Nanobody variants against YokK

The target is YokK, an SPBc2 prophage-derived protein from Bacillaceae. Its site combines glutamate-rich loops, short pieces of strand and a helical stretch bearing valine, tryptophan and leucine.

Target sequence: MGNNYINQIENKLNTLNIKKQEVFSLNSRENQIKKIETMYDIFIPKDYKEFLLNYDETFFENEVTYKPIETSPWTSKEGTQVFEGLYGLAGENNLFDQIEGYLNRMPNCMIPIGESPGGNLICLGVKESIISKVYFWNHENEREAKIMVGIEDASDEINSYWDNIHLVSKTFLGFLSGLELINETENIDVDDVELWLDDELLDD

Starting nanobody: QLQLVESGGGLVQAGGSMRLSCAASGSLGRSLFGWHRQAPGKQRELVAAIILELTFMDDSVKGRFTISRDNTKNTVYLQMNSLKVEDTAVYYCARGSLRSRGILYWGQGTQVTVSS

Backbone model:
């Protein structure tokens, strides 16, 4: 059961209109994953590894949402946040380049694996204390941003700075299993739109 | 990854008209789209918003501006008539969702300058 991650991943991603790739380079992908693990001294959980072996960059054409365990400033009144997609091993948004680009911008026990809008990230725990857990990384409140505006409560050490980090899921597969496409037949209530506009746009 | 691209800005004389376009990279869907503007030394402010067939207009532009969308071109428009010097600003397209807080994507902006 625990080792049958690929079937669960495939079943879920099919509901999100994502098809498994025809992969001719599994050994090459396994070598790339091992290179990343060795280079950064991390462990990639088996469920996420199965995604990386069988899928590439997975960004959605339609709006996809998740319900995080912990709320953030981006969480709607209904408890949802928007998800853009996941990095793959290849392409412009490849996992290696993203890890490199965010070195020292998040604790070294996690890596960026995908994106939420607003410059925000979905991250995965890859060291013993938080391995497998999925987090939301809020760009606006990162340590570097607080230092740039002169807020003095930022720590000296990035690995202790968790103010902008919120738990999303206990596992990668759990995160995927909770993803939902927006129902295009739902009615839109004018009052809800007006409340949204007042809350988001008038607070500036 | 460019989500929103504005066009149509430029120089226009007071009393004139101009149409701004915001091309989205994908389907407009059920997203909330807005036009915001920022004049020199001022805070960015909402001018108009649209979701499906519902439209919302700031009082300062009611009767002069119209927001609309074309689903086949994945484009949102701001038609600006009877332009005034105080309409001079950088105009930004924005995309949001009722399923999240905050503006999800901003365009790069297009300058509108209204001369007397």
């Amino acid at each position: 059961m625990g080792n049958n991650y690929i079937n669960q991943i495939e079943n879920k991603l099919n509901t999100l209109n994502i098809k498994k790739q025809e992969v001719f380079s599994l050994n090459s992908r396994e070598n790339q994953i091992k290179k990343i693990e060795t280079m950064y001294d991390i462990f990639i959980p088996k469920d996420y590894k199965e995604f990386l072996l069988n899928y590439d960059e997975t960004f959605f054409e339609n709006e996809v949402t998740y319900k995080p365990i912990e709320t953030s400033p981006w969480t709607s009144k209904e408890g949802t946040q928007v998800f853009e997609g996941l990095y793959g091993l290849a392409g412009e948004n490849n996992l290696f380049d993203q890890i490199e680009g965010y070195l020292n911008r998040m604790p070294n026990c996690m890596i960026p694996i995908g994106e939420s809008p607003g410059g925000n990230l979905i991250c995965l725990g890859v060291k013993e204390s938080i391995i497998s857990k999925v987090y939301f990384w809020n760009h606006e409140n990162e340590r570097e941003a607080k230092i740039m505006v002169g807020i003095e409560d930022a720590s000296d050490e990035i690995n202790s700075y968790w103010d902008n980090i919120h738990l999303v899921s206990k596992t990668f597969l759990g995160f995927l299993s909770g993803l939902e496409l927006i129902n295009e037949t739902e009615n839109i209530d004018v009052d809800d739109v007006e409340l949204w506009l007042d809350d988001e746009l008038l607070d500036d | 990854q460019l989500q929103l691209v504005e066009s149509g800005g430029g120089l226009v004389q007071a009393g004139g008209s101009m149409r701004l376009s915001c091309a989205a990279s994908g389907s407009l869907g059920r997203s909330l789209f807005g036009w915001h503007r920022q004049a020199p030394g001022k805070q960015r402010e909402l001018v108009a918003a649209i979701i499906l067939e519902l439209t919302f207009m700031d009082d300062s532009v009611k009767g002069r501006f119209t927001i609309s969308r074309d689903n086949t071109k994945n484009t949102v428009y701001l038609q600006m008539n009877s332009l005034k010097v105080e309409d001079t600003a950088v105009y930004y397209c924005a995309r949001g969702s009722l399923r999240s807080r905050g503006i999800l994507y901003w365009g790069q902006g297009t300058q509108v300058t209204v001369s007397s």

Nothing here is measured: all structures and effects on binding are a model's predictions. Numbering runs sequentially along each chain, and every mutation is in the nanobody.

The first mutant changes phenylalanine 33 to tyrosine in CDR1, and serine 97 to arginine and leucine 104 to glutamine in CDR3. Phe33 has no stable contact, Ser97 hydrogen-bonds to target Glu63 and Trp196, and Leu104 rests against target Trp74, Val82 and Pro117. Predicted binding is about unchanged, so the start is kept. In a shifted pose, Arg97 meets target Glu63 and Gln104 bonds to the backbone of target Glu61, perhaps offsetting the lost packing.

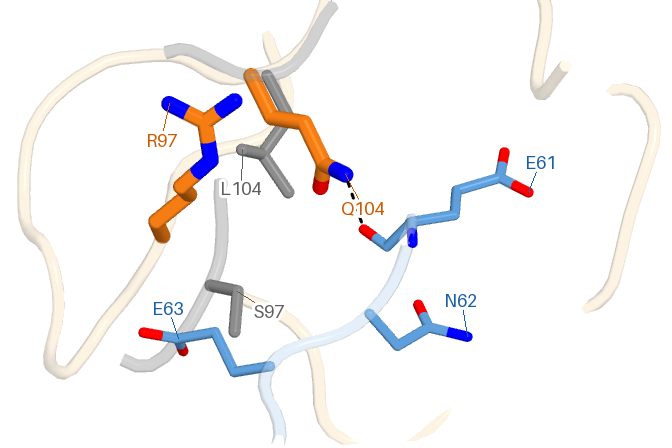
Leucine 104 to glutamine and serine 97 to arginine near target Glu61 and Glu63, with the old binder overlaid on the new pose, old side chains gray, new ones orange and target residues blue. Each close-up shows one of several predicted models, with close polar atoms joined by dashes; the text counts only contacts that most of the models share.

Next come arginine 30 to asparagine in CDR1 and leucine 104 to arginine. Arg30 bonds to the target backbone at Glu184 and Glu186, while Leu104 covers its nonpolar patch. This mutant is predicted to bind far more weakly. It cannot be placed reliably, so no contacts explain the loss.

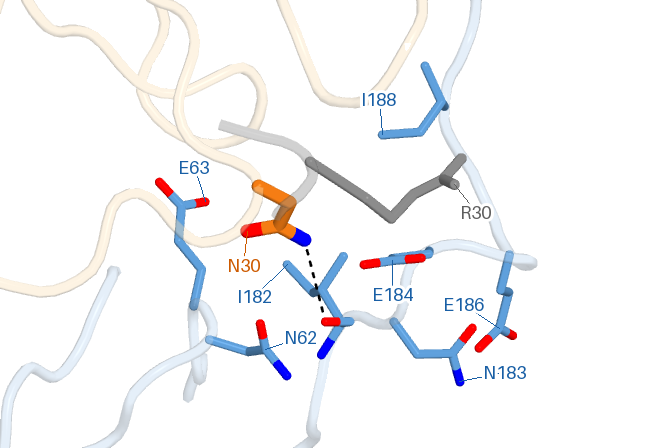
Arginine 30 to asparagine, with target Glu184, Glu186 and Ile188.

Arginine 30 to asparagine is then combined with leucine 52 to valine in CDR2 and arginine 99 to tyrosine in CDR3. Arg30 and Leu52 touch target Ile188, and Arg99 forms a salt bridge with target Glu186. The mutant is predicted to bind more tightly and becomes the best design so far. Asn30 still meets target Ile188, which Val52 only grazes. Tyr99 keeps the packing against target Thr65 and Ile182 and adds a backbone bond to Gln81. No single mutation can be credited.

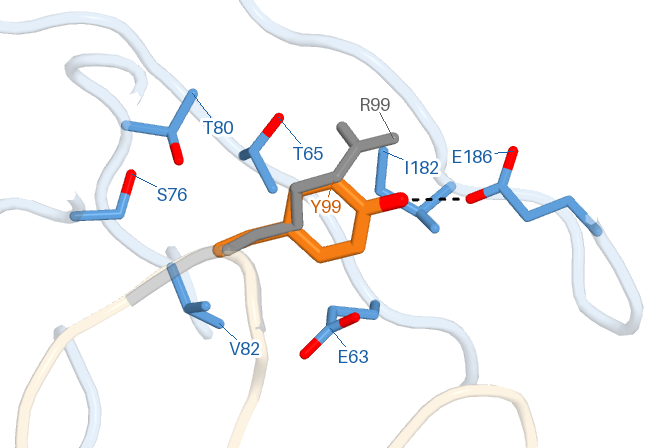
Arginine 99 to tyrosine among target Thr65, Thr80 and Ile182.

The following mutant takes tyrosine 99 to arginine and arginine 101 to histidine. Tyr99 lies against target Thr65 and Ile182; Arg101, also in CDR3, touches target Trp74 and Thr75 and pairs with Asp199. Predicted binding is far weaker. With no dependable pose, the cause stays open.

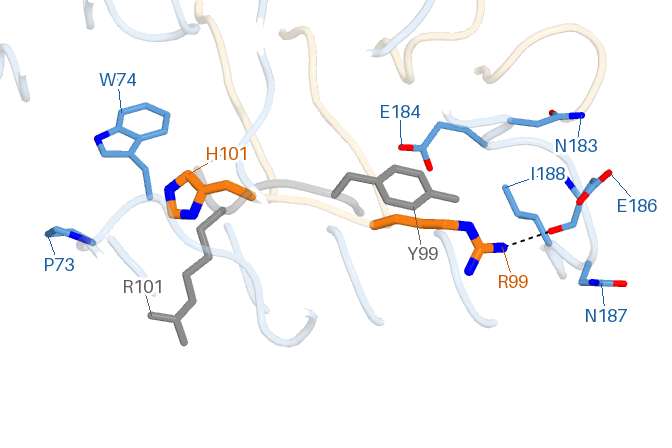
Tyrosine 99 to arginine and arginine 101 to histidine, with target Trp74, Glu184 and Glu186.

Tyrosine 99 to arginine is now paired with serine 31 to phenylalanine, at a CDR1 position without a lasting contact. This mutant is predicted to bind more tightly, and both mutations carry forward. The pose moves, Phe31 lies along target Glu61, Asn62 and Glu63, and Arg99 forms a salt bridge with target Glu180. The ring's broad surface and the charge pair could each contribute.

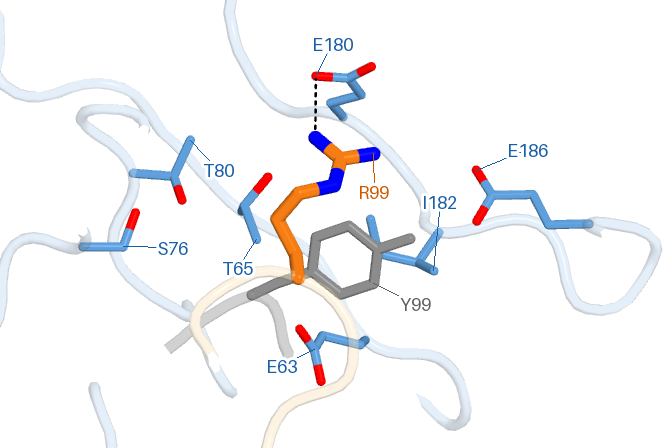
Tyrosine 99 to arginine near target Glu63, Glu180 and Ile182.

The next mutations are alanine 49 to serine in CDR2 and tyrosine 105 to leucine in CDR3. Ala49 brushes target Val193, while Tyr105 hydrogen-bonds to target Glu84 and leans on Pro117. The pair is predicted to bind more weakly. Ser49 gains a bond to the backbone of target Val193, but Leu105 holds no steady contact. Losing tyrosine's ring and hydroxyl probably outweighs the gain.

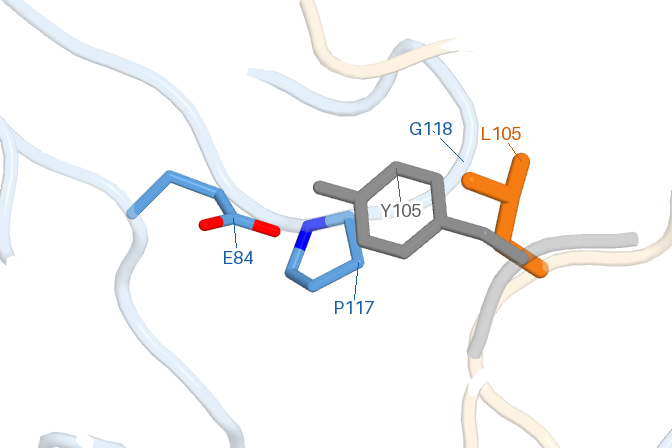
Tyrosine 105 to leucine beside target Glu84, Pro117 and Gly118.

Glutamate 53 to aspartate comes with isoleucine 103 to arginine. Glu53 in CDR2 has no regular partner, and Ile103 in CDR3 touches target Glu200. The model predicts much weaker binding. Arg103 forms salt bridges with target Glu140 and Asp204, but the pose shifts and the binder's Gln1 loses bonds to target Ser116 and Gly119. The new charge pairs may not repay that rearrangement.

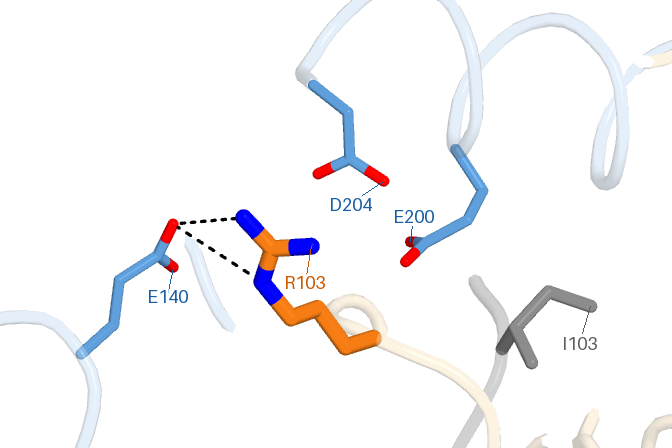
Isoleucine 103 to arginine near target Glu140, Glu200 and Asp204, with the old binder overlaid on the new pose.

Another mutant changes leucine 54 to asparagine in CDR2 and arginine 101 to histidine. Leu54 hardly reaches target Ile188, and Arg101 now touches only target Asp199. It is predicted to bind more tightly and becomes the best design so far. In a shifted pose, Asn54 bonds to the backbone of target Thr185. His101 nestles among target Ser76, Thr80, Gln81 and Val82, hydrogen-bonding to Thr80. A compact polar ring seems to suit this loop, though context matters: the earlier His101 mutant, lacking Phe31 and Asn54, fares badly.

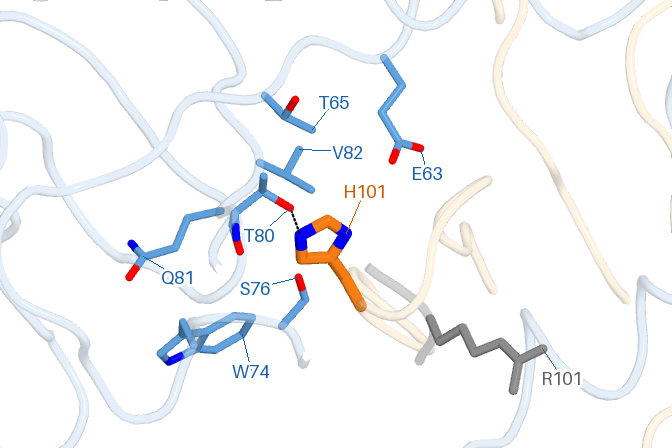
Arginine 101 to histidine among target Ser76, Thr80, Gln81 and Val82.

Asparagine 30 to glutamine, phenylalanine 31 to tyrosine and leucine 104 to serine come next. Asn30 and Phe31 engage the target loop around Asn62, and Leu104 covers target Val82 and Pro117. This mutant is predicted to bind far more weakly. Gln30 gains a hydrogen bond to target Thr185, and Tyr31 bonds to the loop's backbone, but Ser104 loses target Val82. Reduced nonpolar packing may be part of the cost.

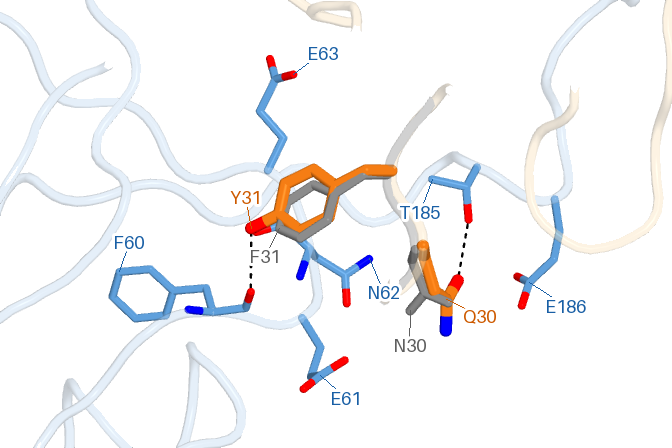
Phenylalanine 31 to tyrosine and asparagine 30 to glutamine near target Phe60, Asn62 and Thr185.

Within CDR3, arginine 99 to phenylalanine joins histidine 101 to glycine. Arg99 pairs with target Glu184, and His101 sits against the target's Thr80 loop. Much weaker binding is predicted. Phe99 contacts target Thr65, Thr80 and Ile182 but cannot form a salt bridge, and Gly101 only skims target Trp196 and Leu201. Since an aromatic residue at 99 appears in an earlier improvement, losing histidine is the likelier cause.

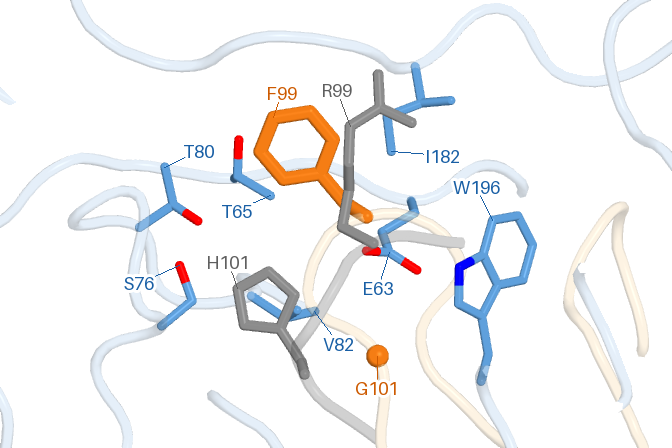
Histidine 101 to glycine and arginine 99 to phenylalanine near target Thr65, Thr80 and Ile182.

The next pair is phenylalanine 56 to glutamate and leucine 104 to tyrosine. Phe56 in CDR2 rests on target Val190 and Glu194, and Leu104 on target Val82 and Pro117. The mutant is predicted to bind far more weakly. Tyr104 adds contacts with target Trp74 and Leu202, but Glu56 keeps only target Val190, and His101 loses its bonds to target Thr80. Repulsion between Glu56 and target Glu194 is plausible, as is disturbance of CDR3 by the larger ring.

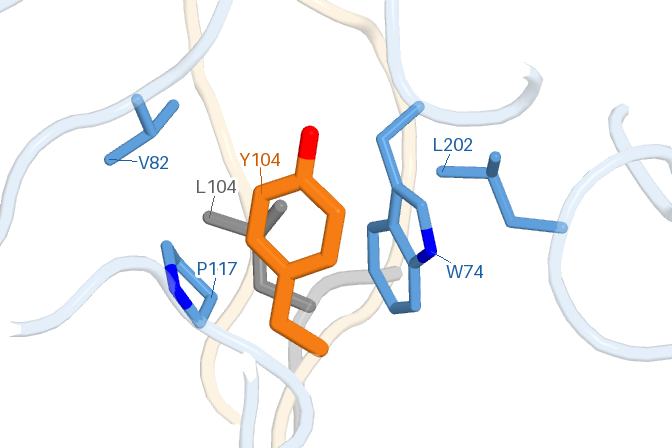
Leucine 104 to tyrosine among target Trp74, Val82, Pro117 and Leu202.

In CDR1, phenylalanine 31 to asparagine accompanies leucine 32 to valine. Phe31 spans target Glu61 to Glu63, and Leu32 meets the target helix at Val193 and Leu197. Predicted binding weakens sharply. Both replacements make only glancing contact, suggesting that these positions need larger side chains to reach the target.

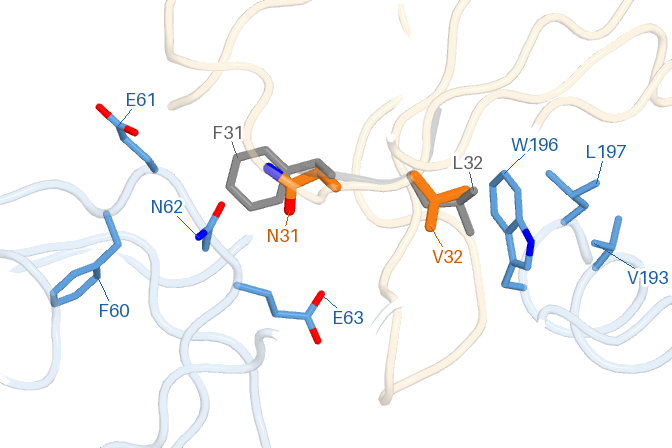
Phenylalanine 31 to asparagine and leucine 32 to valine near target Glu61, Glu63 and Trp196.

A further mutant carries asparagine 30 to arginine, isoleucine 103 to arginine and leucine 104 to glutamate. Asn30 bonds to target Glu61 and Asn62, Ile103 now touches target Leu197, and Leu104 covers target Val82 and Pro117. It is predicted to bind much more weakly. Arg30 gains a salt bridge to target Glu184, but the pose changes, putting Arg103 by target Trp74 and Glu104 by target Trp196. Charged side chains probably suit the original nonpolar contacts poorly.

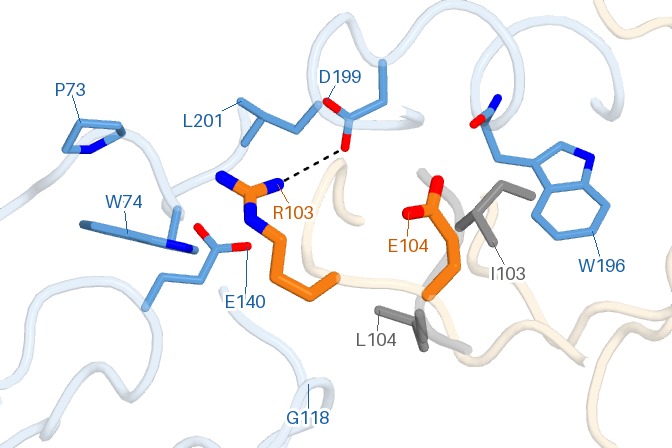
Isoleucine 103 to arginine and leucine 104 to glutamate near target Trp74 and Trp196, with the old binder overlaid on the new pose.

Isoleucine 51 to leucine in CDR2 is tried with isoleucine 103 to tryptophan. The old residues touch target Thr185 and Leu197, respectively. The prediction is for weaker binding. Leu51 moves to target Val193, while Trp103 meets target Trp196 and bonds to Glu200. The shifted pose breaks the links from Arg99 to target Glu184 and from Ser100 to target Glu78, possibly the price of fitting a bulky ring.

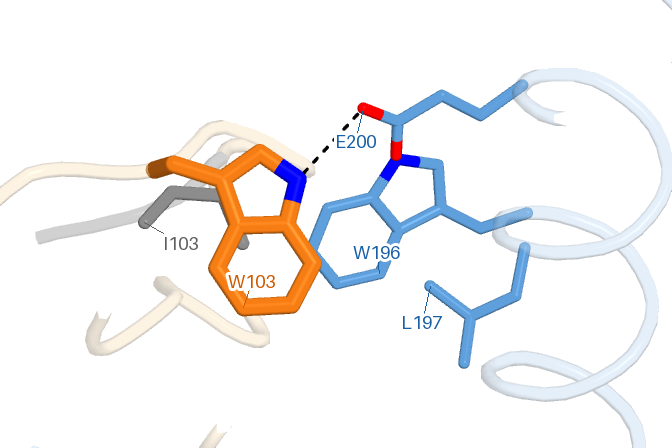
Isoleucine 103 to tryptophan beside target Trp196, Leu197 and Glu200.

Next are asparagine 54 to leucine, histidine 101 to arginine and leucine 104 to glutamine, at positions facing target Thr185, Thr80 and Val82, respectively. This mutant is predicted to bind far more weakly. The pose shifts, with Leu54 against target Ile188 and Val190, Arg101 against target Trp74 and Thr75, and Gln104 at target Pro117 and Gly118. Losing the Asn54 and His101 hydrogen bonds likely contributes.

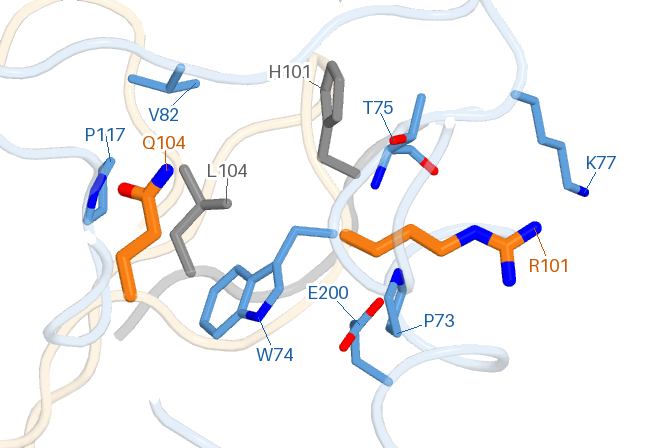
Histidine 101 to arginine and leucine 104 to glutamine near target Trp74, Val82 and Pro117.

Histidine 101 to arginine and leucine 104 to glutamine are also combined with isoleucine 103 to arginine. Together the old residues cover the target's Thr80 loop, Pro117 and Leu197. Binding is predicted to be far weaker. In an altered pose, Arg103 pairs with target Glu140, Gln104 moves to target Trp196, and Arg101 makes little contact. The salt bridge apparently cannot replace the close fit of CDR3.

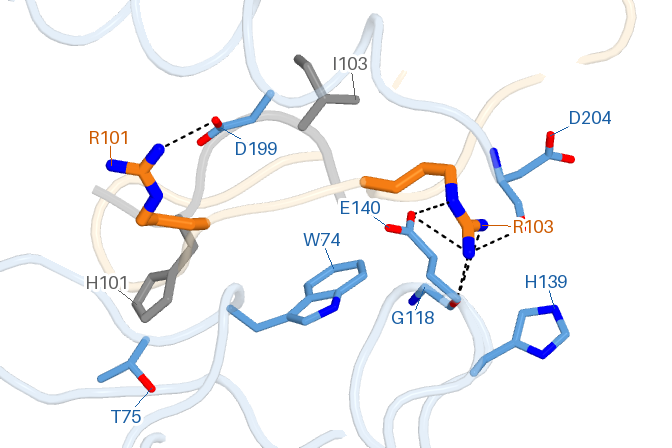
Histidine 101 to arginine and isoleucine 103 to arginine near target Trp74, Glu140 and Asp199.

The best design overall differs from the start by Asn30, Phe31, Val52, Asn54 and His101. It is predicted to bind far more tightly than the start, with a confidently modelled interface.

Final sequence: QLQLVESGGGLVQAGGSMRLSCAASGSLGNFLFGWHRQAPGKQRELVAAIIVENTFMDDSVKGRFTISRDNTKNTVYLQMNSLKVEDTAVYYCARGSLRSHGILYWGQGTQVTVSS

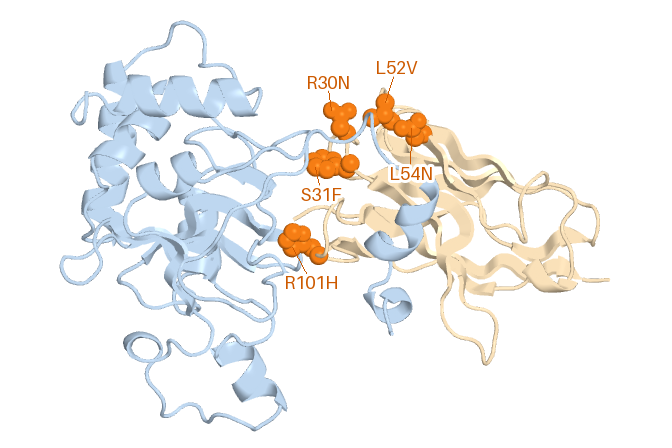
The whole final complex, with the target pale blue, the binder pale orange and side chains that differ from the start as orange spheres.

The predictions favor a binder that engages both the target's loops and its helix, although grouped mutations leave each position's share uncertain. In CDR1 they favor a hydrogen-bonding Asn30 and an aromatic Phe31 along target Glu61 to Glu63, with Leu32 reaching the helix. In CDR2 they favor a polar Asn54 at target Thr185 and a nonpolar Phe56 at target Val190 and Glu194. In CDR3 they favor His101 at target Thr80, given Phe31 and Asn54, along with aliphatic Ile103 at target Leu197, Leu104 at target Val82 and Pro117, and Tyr105 bonding to target Glu84. Both arginine and tyrosine at binder position 99 appear in improved designs.

The predictions disfavor mutants that shrink binder residues 31 and 32, put an acid at 56, place arginine or tryptophan at 103, or remove the ring at 105. No mutant replacing Leu104 improves predicted binding. Acidic as this site is, an added salt bridge seems a poor trade for existing packing.